Biochemist: The target belongs to the histidine phosphatase superfamily (Branch 1): MKGLIGSLLVLLATLHSPLAGADSAPSADVTQASMPLVVFLVRHAEKQQPGKDPELTQEGRDRARDLANLLQSAQIEAVHSTDFARTRATAGPTAAALNIELSLYDPFKLKAFANTLKRRGGRHLVVGHSNTTPALVTLLGGEAGDSIDDASEFDRLYVITQGGGVVETVLLRYGEP

The starting minibinder is: QEEEEESEPKEYEIQGKTITVYPKPFIDPFTGRTYYEGEDKDGNIVRAWRVDPDDPNKFIIFY

Co-folded model of the target and the binder:
């Protein structure tokens, strides 16, 4: 422990309630300090068959480029992928466009990875799989909703924001359906 | 089941799907974990990892 009381700074920020007089401050839910966090989560794009570690199809490569274009102004600071050809290739265009070295994460250690993201804060792209991506949404405190259809769905973009003790989930669709 | 170096594939129920798992082990160089090749009923190739030391028949697949 570095003896940093950064948590108190976040707690003091909850005093941003503008009301003087009528309403009580919205202070009840901000006892827990957190760094501002934005995580963009996708499953890998369309992949070839068959093979042990299939590459993306041309459609999948197009989707990976669409993702990079979509995220070009999102101020992403880190790009994360599991170690599969399809996930690395989905993440690749975004990492390259931003001149960011791709980071690998272990899909067996999703809770630890989620905790690392929450602790560091910042803006991240995370590329995973039809089972790990919704699981990670939940581990970040978000709302995963319906399961991903692994046969046909490659177009979900989850956006998780965390700040001031509040976690929000937005589900978007991107690229061709 | 533990160290039986069977040369025959076996069927398992993994995440609600029937997967034929082949007995040759592979090492994932990033995680150091052991995985096996598997095949679903449609012939799609998957990787199946053993995940539970107390249940050697339990696998996970990343789709």
């Amino acid at each position: 422990m570095k003896g940093l009381i950064g948590s108190l700074l976040v707690l003091l920020a909850t005093l941003h309630s503008p009301l003087a007089g009528a309403d009580s401050a919205p202070s009840a839910d901000v006892t827990q300090a957190s760094m501002p966090l934005v995580v963009f989560l996708v499953r890998h794009a369309e992949k070839q068959q068959p093979g042990k570690d299939p590459e993306l199809t041309q459609e999948g490569r197009d989707r990976a480029r669409d993702l990079a274009n979509l995220l070009q102004s999102a101020q992403i600071e880190a790009v994360h992928s599991t170690d599969f050809a399809r996930t690395r290739a989905t993440a690749g265009p975004t990492a390259a466009a931003l001149n960011i070295e791709l980071s690998l994460y272990d899909p067996f250690k999703l809770k630890a990875f989620a905790n690392t993201l929450k602790r560091r804060g910042g803006r991240h792209l995370v590329v995973g799989h039809s089972n790990t991506t919704p699981a990670l949404v939940t581990l970040l405190g978000g709302e995963a909703g319906d399961s991903i259809d692994d046969a046909s769905e490659f177009d979900r973009l989850y956006v998780i924001t965390q700040g001031g003790g509040v976690v929000e989930t937005v589900l978007l669709r991107y690229g061709e359906p | 089941q533990e160290e039986e170096e069977e040369s025959e594939p076996k069927e398992y129920e993994i995440q609600g799907k029937t997967i034929t798992v082949y007995p040759k082990p592979f090492i994932d160089p990033f995680t150091g974990r052991t995985y096996y090749e598997g095949e679903d009923k449609d012939g799609n190739i998957v990787r199946a990892w053993r995940v539970d030391p107390d249940d050697p028949n339990k696998f996970i697949i990343f789709y």

Where do they meet?

Structural biologist: Largely along target loops. The site includes Q49 to P54, D83, F84, R86, L104 to F108, H129 to T132, and D150. All structures and outcomes here are computed rather than measured. Each step is compared with the reference, the best design so far.

Biochemist: Binder Y63 rests against target D150, and its backbone hydrogen-bonds to S130. Would Y63F hurt binding?

Structural biologist: Yes, it's predicted to hurt badly. The binder can no longer be placed reliably. Losing a polar group near D150 may matter, but that is a guess.

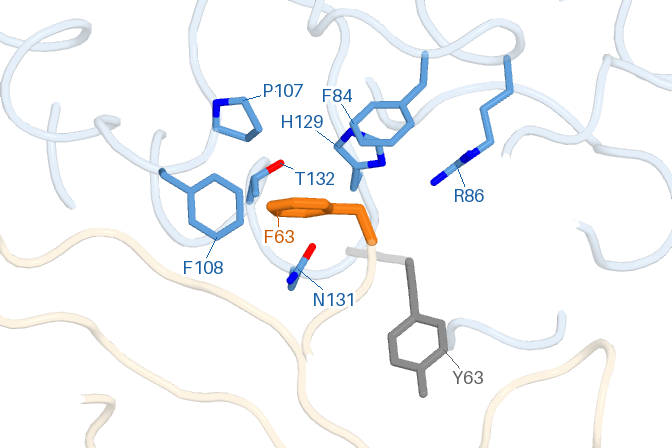
Y63F, with the old side chain gray, the new one orange, and target residues including H129 and N131 blue. Here and below, any dashes link polar atoms that lie close in one sampled model; some don't hold up in repeat predictions, and the text doesn't count them.

Biochemist: Binder F62 nestles among target F84, P107, F108, H129 and T132, its backbone bonded to R86. With F62Y, which direction would binding move?

Structural biologist: Downward, in the prediction. Those contacts persist, so perhaps this largely nonpolar pocket accommodates a hydroxyl poorly.

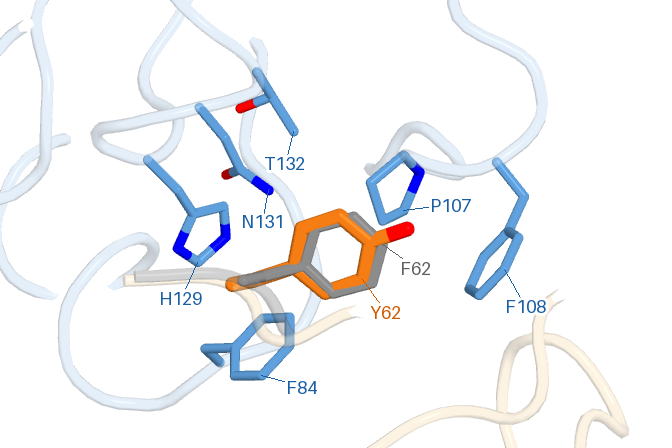
F62Y among target F84, P107, F108 and H129.

Biochemist: Binder E37, on strand 4, forms a salt bridge with target K52. Quick check on E37L: gain, loss, or wash?

Structural biologist: A predicted loss. Leucine still touches K52 but cannot pair with its charge, which probably explains the cost.

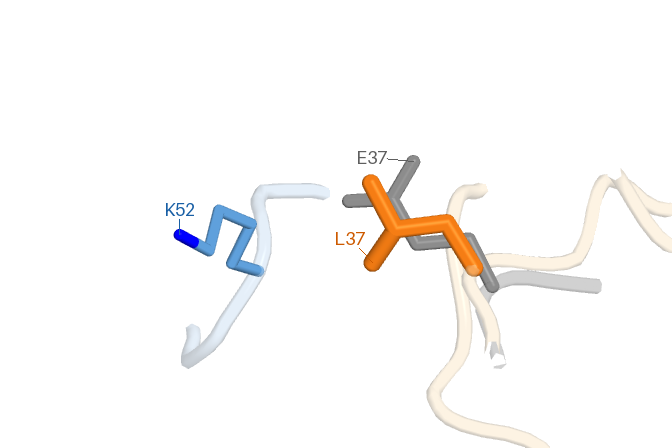
E37L beside target K52.

Biochemist: On that strand, binder R33 lies against target F108. With R33W, would the complex be more or less stable?

Structural biologist: Less stable, as modelled. Tryptophan still meets F108, while binder R47 stops packing against target D53. The bulky ring may disturb the fit.

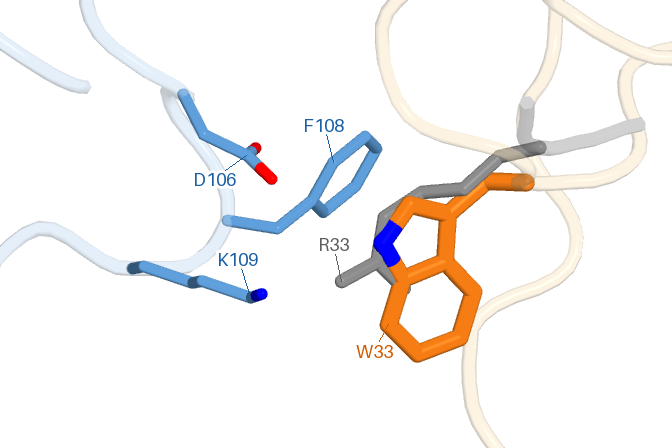
R33W with target D106, F108 and K109.

Biochemist: Binder F30, in a loop, contacts target D83, L104, Y105 and D106. Is it true that F30I would leave binding unaffected?

Structural biologist: No, binding is expected to drop. Isoleucine only grazes D83 and L104, apparently lacking the ring's reach.

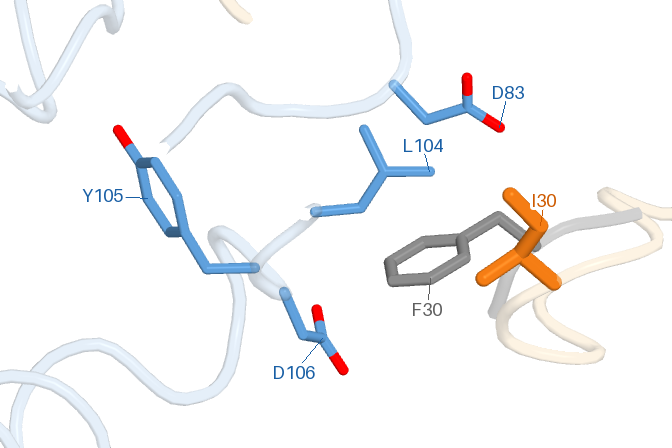
F30I with target D83, L104, Y105 and D106.

Biochemist: Binder R47, on strand 5, hydrogen-bonds to the backbone of target K52 and touches D53. Would R47E hurt?

Structural biologist: No, it's actually predicted to help, and R47E joins the reference. Glutamate still touches D53 and now bonds to its backbone. That bond and the nearby positive K52 may outweigh the repulsion from D53's side chain.

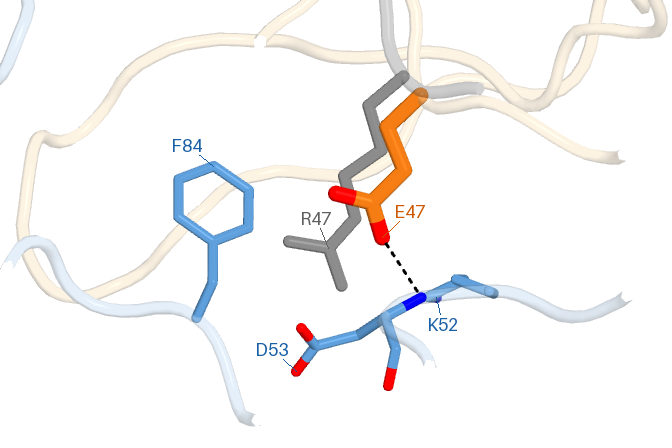
R47E with target K52, D53 and F84.

Biochemist: Further along, binder W49 leans on target F84 and F108. If the reference acquires W49Y, which way does binding go?

Structural biologist: Upward, by prediction, so the reference now carries R47E+W49Y. Tyrosine meets the same phenylalanines. The smaller ring may fit more comfortably, though the contacts don't show why.

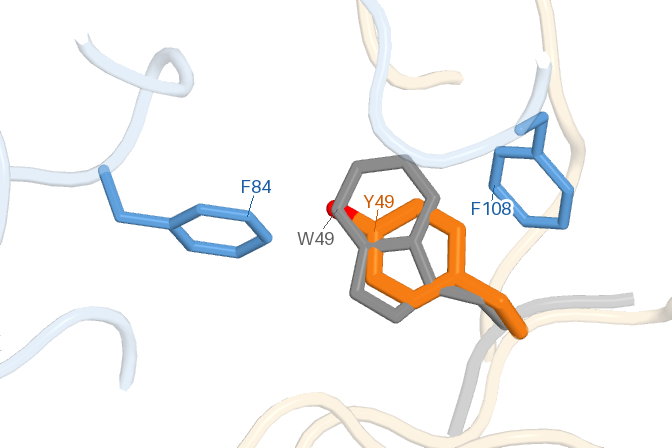
W49Y beside target F84 and F108.

Biochemist: Back to binder F62, in the pocket around target F84 and H129. F62M: gain, loss, or wash?

Structural biologist: A computed loss. Methionine reaches the same partners, but a flexible chain probably fills the space less well than a flat ring.

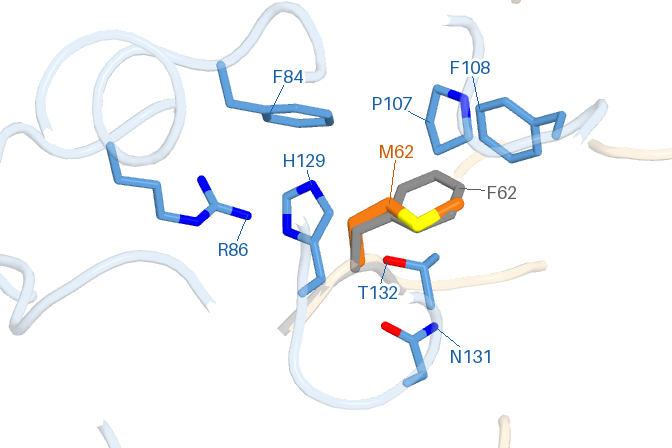
F62M among target F84, P107, F108 and H129.

Biochemist: Binder R33 still touches target F108. If R33W goes into the updated reference, is the complex more or less stable?

Structural biologist: Much less stable, the prediction says. The F108 contact stays, but binder T31 leaves target D106, and binder Y63 trades a backbone hydrogen bond to target S130 for one to H44. Tryptophan seems to shift how the binder sits.

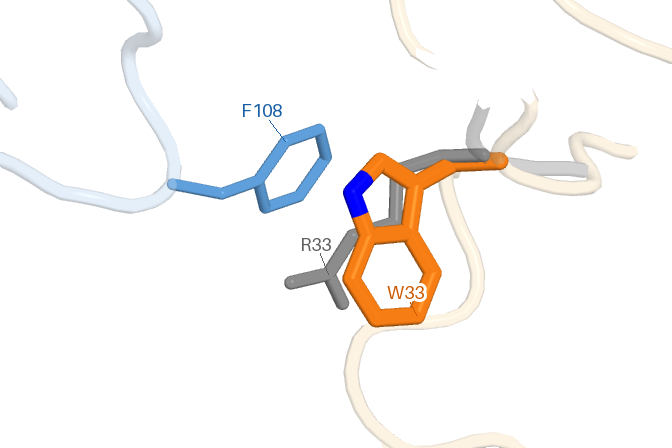
R33W beside target F108.

Biochemist: Binder F30 spans target D83 and L104 to D106. Would F30K leave binding unaffected?

Structural biologist: No, predicted binding falls sharply. Lysine forms a salt bridge with D83 but abandons the rest of the patch and approaches the target's positive R88. Binder T31 and Y35 also lose their packing against target D106 and K52, respectively. The charge pair apparently cannot replace the ring.

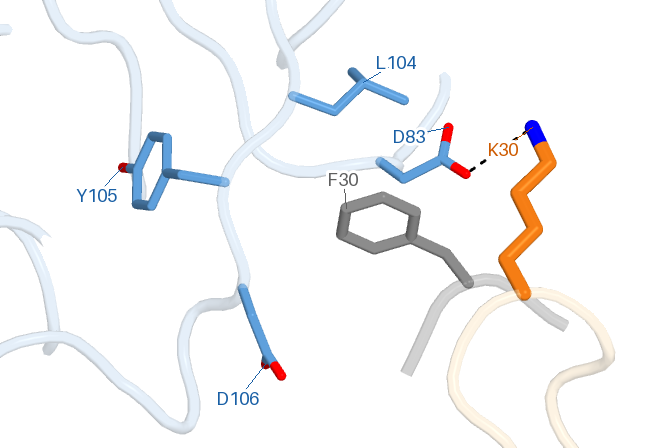
F30K with target D83, L104, Y105 and D106.

Biochemist: Would F62K, replacing the binder ring held by target F84, P107 and F108, hurt?

Structural biologist: Yes, it's predicted to hurt severely. No dependable placement emerges, so there are no contacts to interpret. Burying a charge there is plausibly costly.

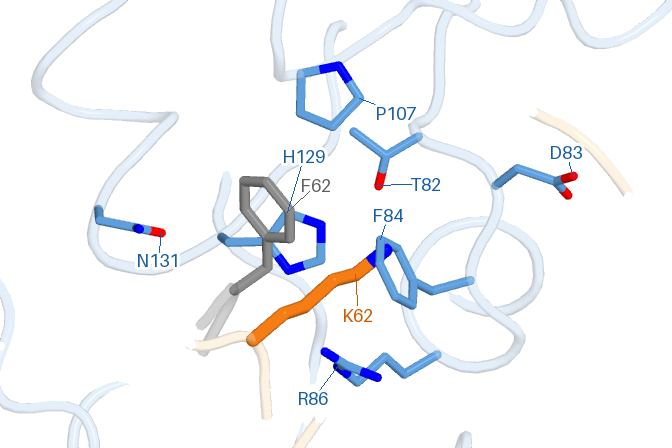
F62K laid onto the earlier design's pose, with target D83, F84, R86 and H129.

Biochemist: Suppose F30D replaces the binder ring lying against target D83 and L104 to D106. Where does binding move?

Structural biologist: Far downward, as computed. Aspartate loses that packing and puts a negative charge near D83, both likely penalties. Target D106 loses binder T31, and its new salt bridge with binder R33 doesn't compensate.

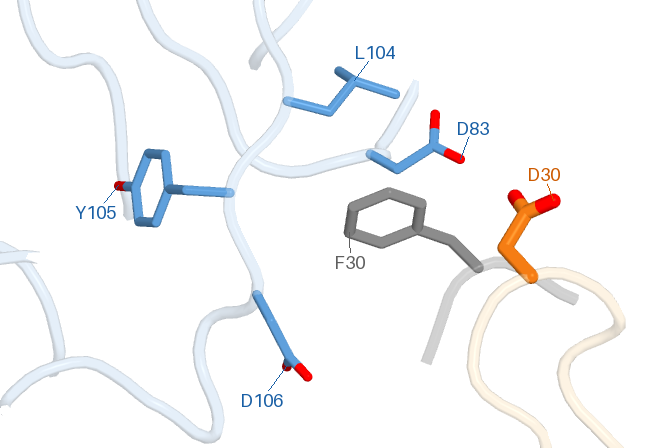
F30D with target D83, L104, Y105 and D106.

Biochemist: Binder F62 reaches target P107 and T132 within its pocket. F62I: gain, loss, or wash?

Structural biologist: A large predicted loss. Isoleucine misses both, and binder Y63 loses its bonds to target S130. New contacts elsewhere, including binder V51 against target F108, don't rescue it. The branched side chain may unseat the binder's tail.

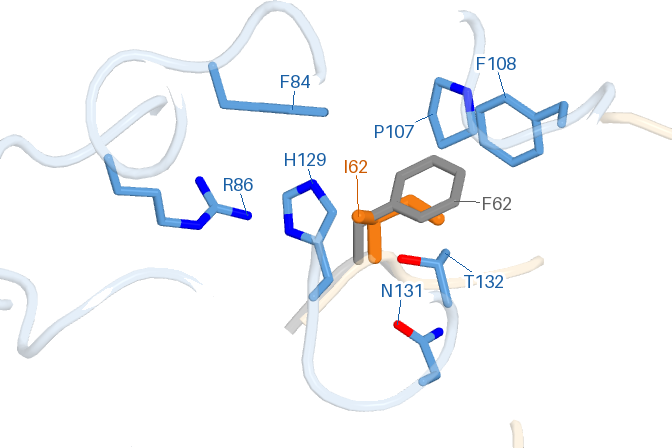
F62I among target F84, P107, F108, H129 and T132.

Biochemist: Binder I45, on strand 5, sits against target G51. Would I45V make the complex more or less stable?

Structural biologist: About equally stable in the model, so the reference keeps I45. Valine still reaches G51, suggesting the extra carbon adds little.

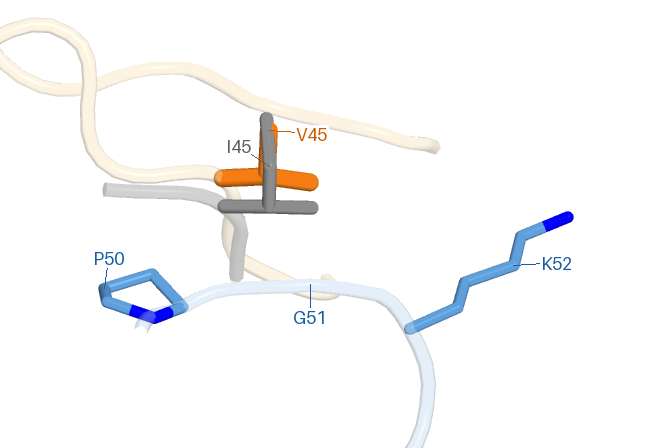
I45V with target P50, G51 and K52.

Biochemist: Binder F26, on strand 3, just brushes target K52. Is it true that F26Y would leave binding unaffected?

Structural biologist: Yes, essentially no effect is predicted, and F26 stays. Tyrosine likewise only skims K52. A hydrogen bond appears between binder N44 and target Q49, without evident benefit.

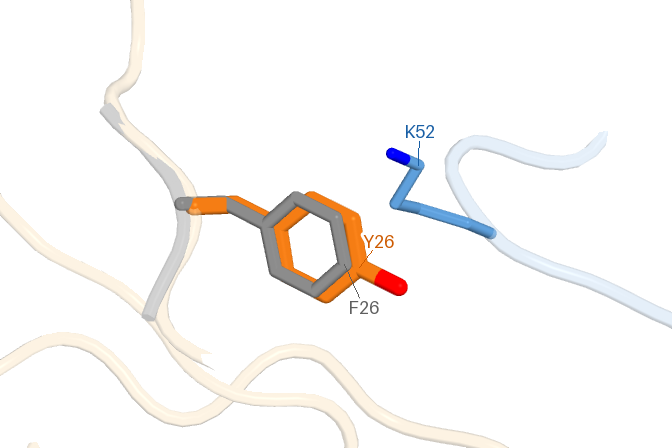
F26Y beside target K52.

Biochemist: In the reference, binder N44 on strand 5 rests against target Q49. Would N44S hurt?

Structural biologist: No, no real effect is expected, and N44 stays. Serine hardly reaches Q49, so that contact seems dispensable.

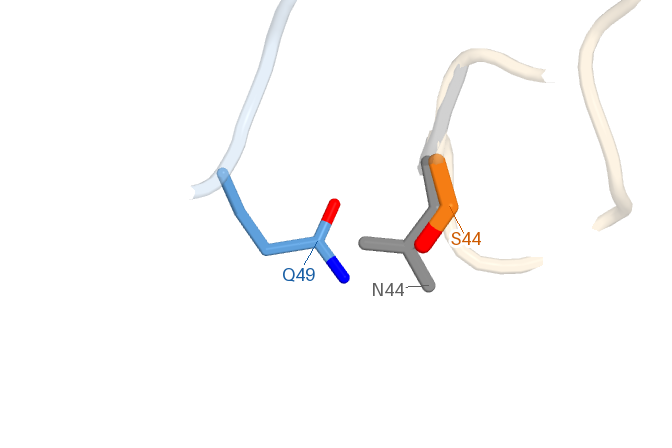
N44S beside target Q49.

Biochemist: Binder Y63 ends the chain, touching target D150 and bonding to S130. Which direction would Y63R take binding?

Structural biologist: Predicted binding stays about flat, so Y63 remains. Arginine preserves those contacts, adding a salt bridge with D150 and backbone hydrogen bonds to target R43, H44 and N131. The cost of ordering and dehydrating it may cancel those gains.

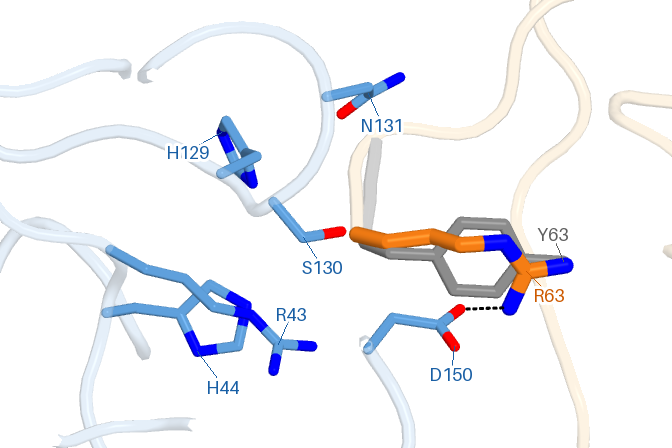
Y63R with target R43, H44, S130, N131 and D150.

Biochemist: Which design is best overall?

Structural biologist: R47E+W49Y, which is predicted to bind far better than the start and has a confidently modelled interface: QEEEEESEPKEYEIQGKTITVYPKPFIDPFTGRTYYEGEDKDGNIVEAYRVDPDDPNKFIIFY

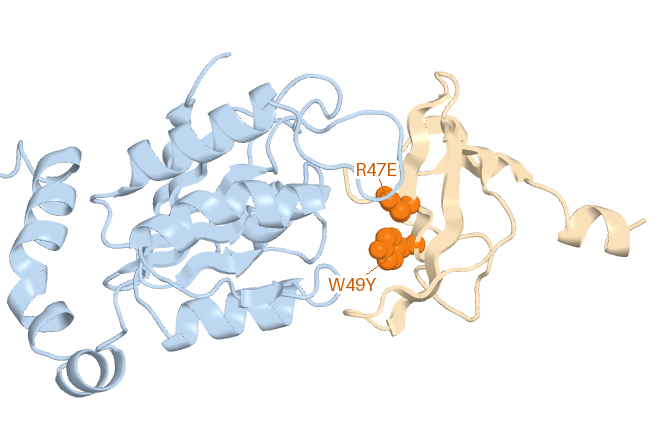
The whole final complex, target pale blue and binder pale orange, with R47E+W49Y as orange spheres.

Biochemist: So what does this target want from a binder?

Structural biologist: The predictions favor phenylalanine at binder position 62, in the pocket lined by target F84, P107, F108, H129 and T132, and at position 30, across target D83 and L104 to D106. Every replacement tried at either does worse, with charged residues and F62I especially costly.

Against target F84 and F108, they prefer tyrosine to tryptophan at binder 49, and tryptophan is also best avoided in place of binder R33. Near target K52, they favor glutamate at binder 37 and 47. At binder 63, tyrosine and arginine both serve while phenylalanine fares badly, suggesting a need for a hydrogen-bond donor near target D150, with the backbone held against S130.

Binder positions 26, 44 and 45 tolerate the conservative changes tried. Above all, the predictions favor preserving well-fitted rings over trading them for new salt bridges.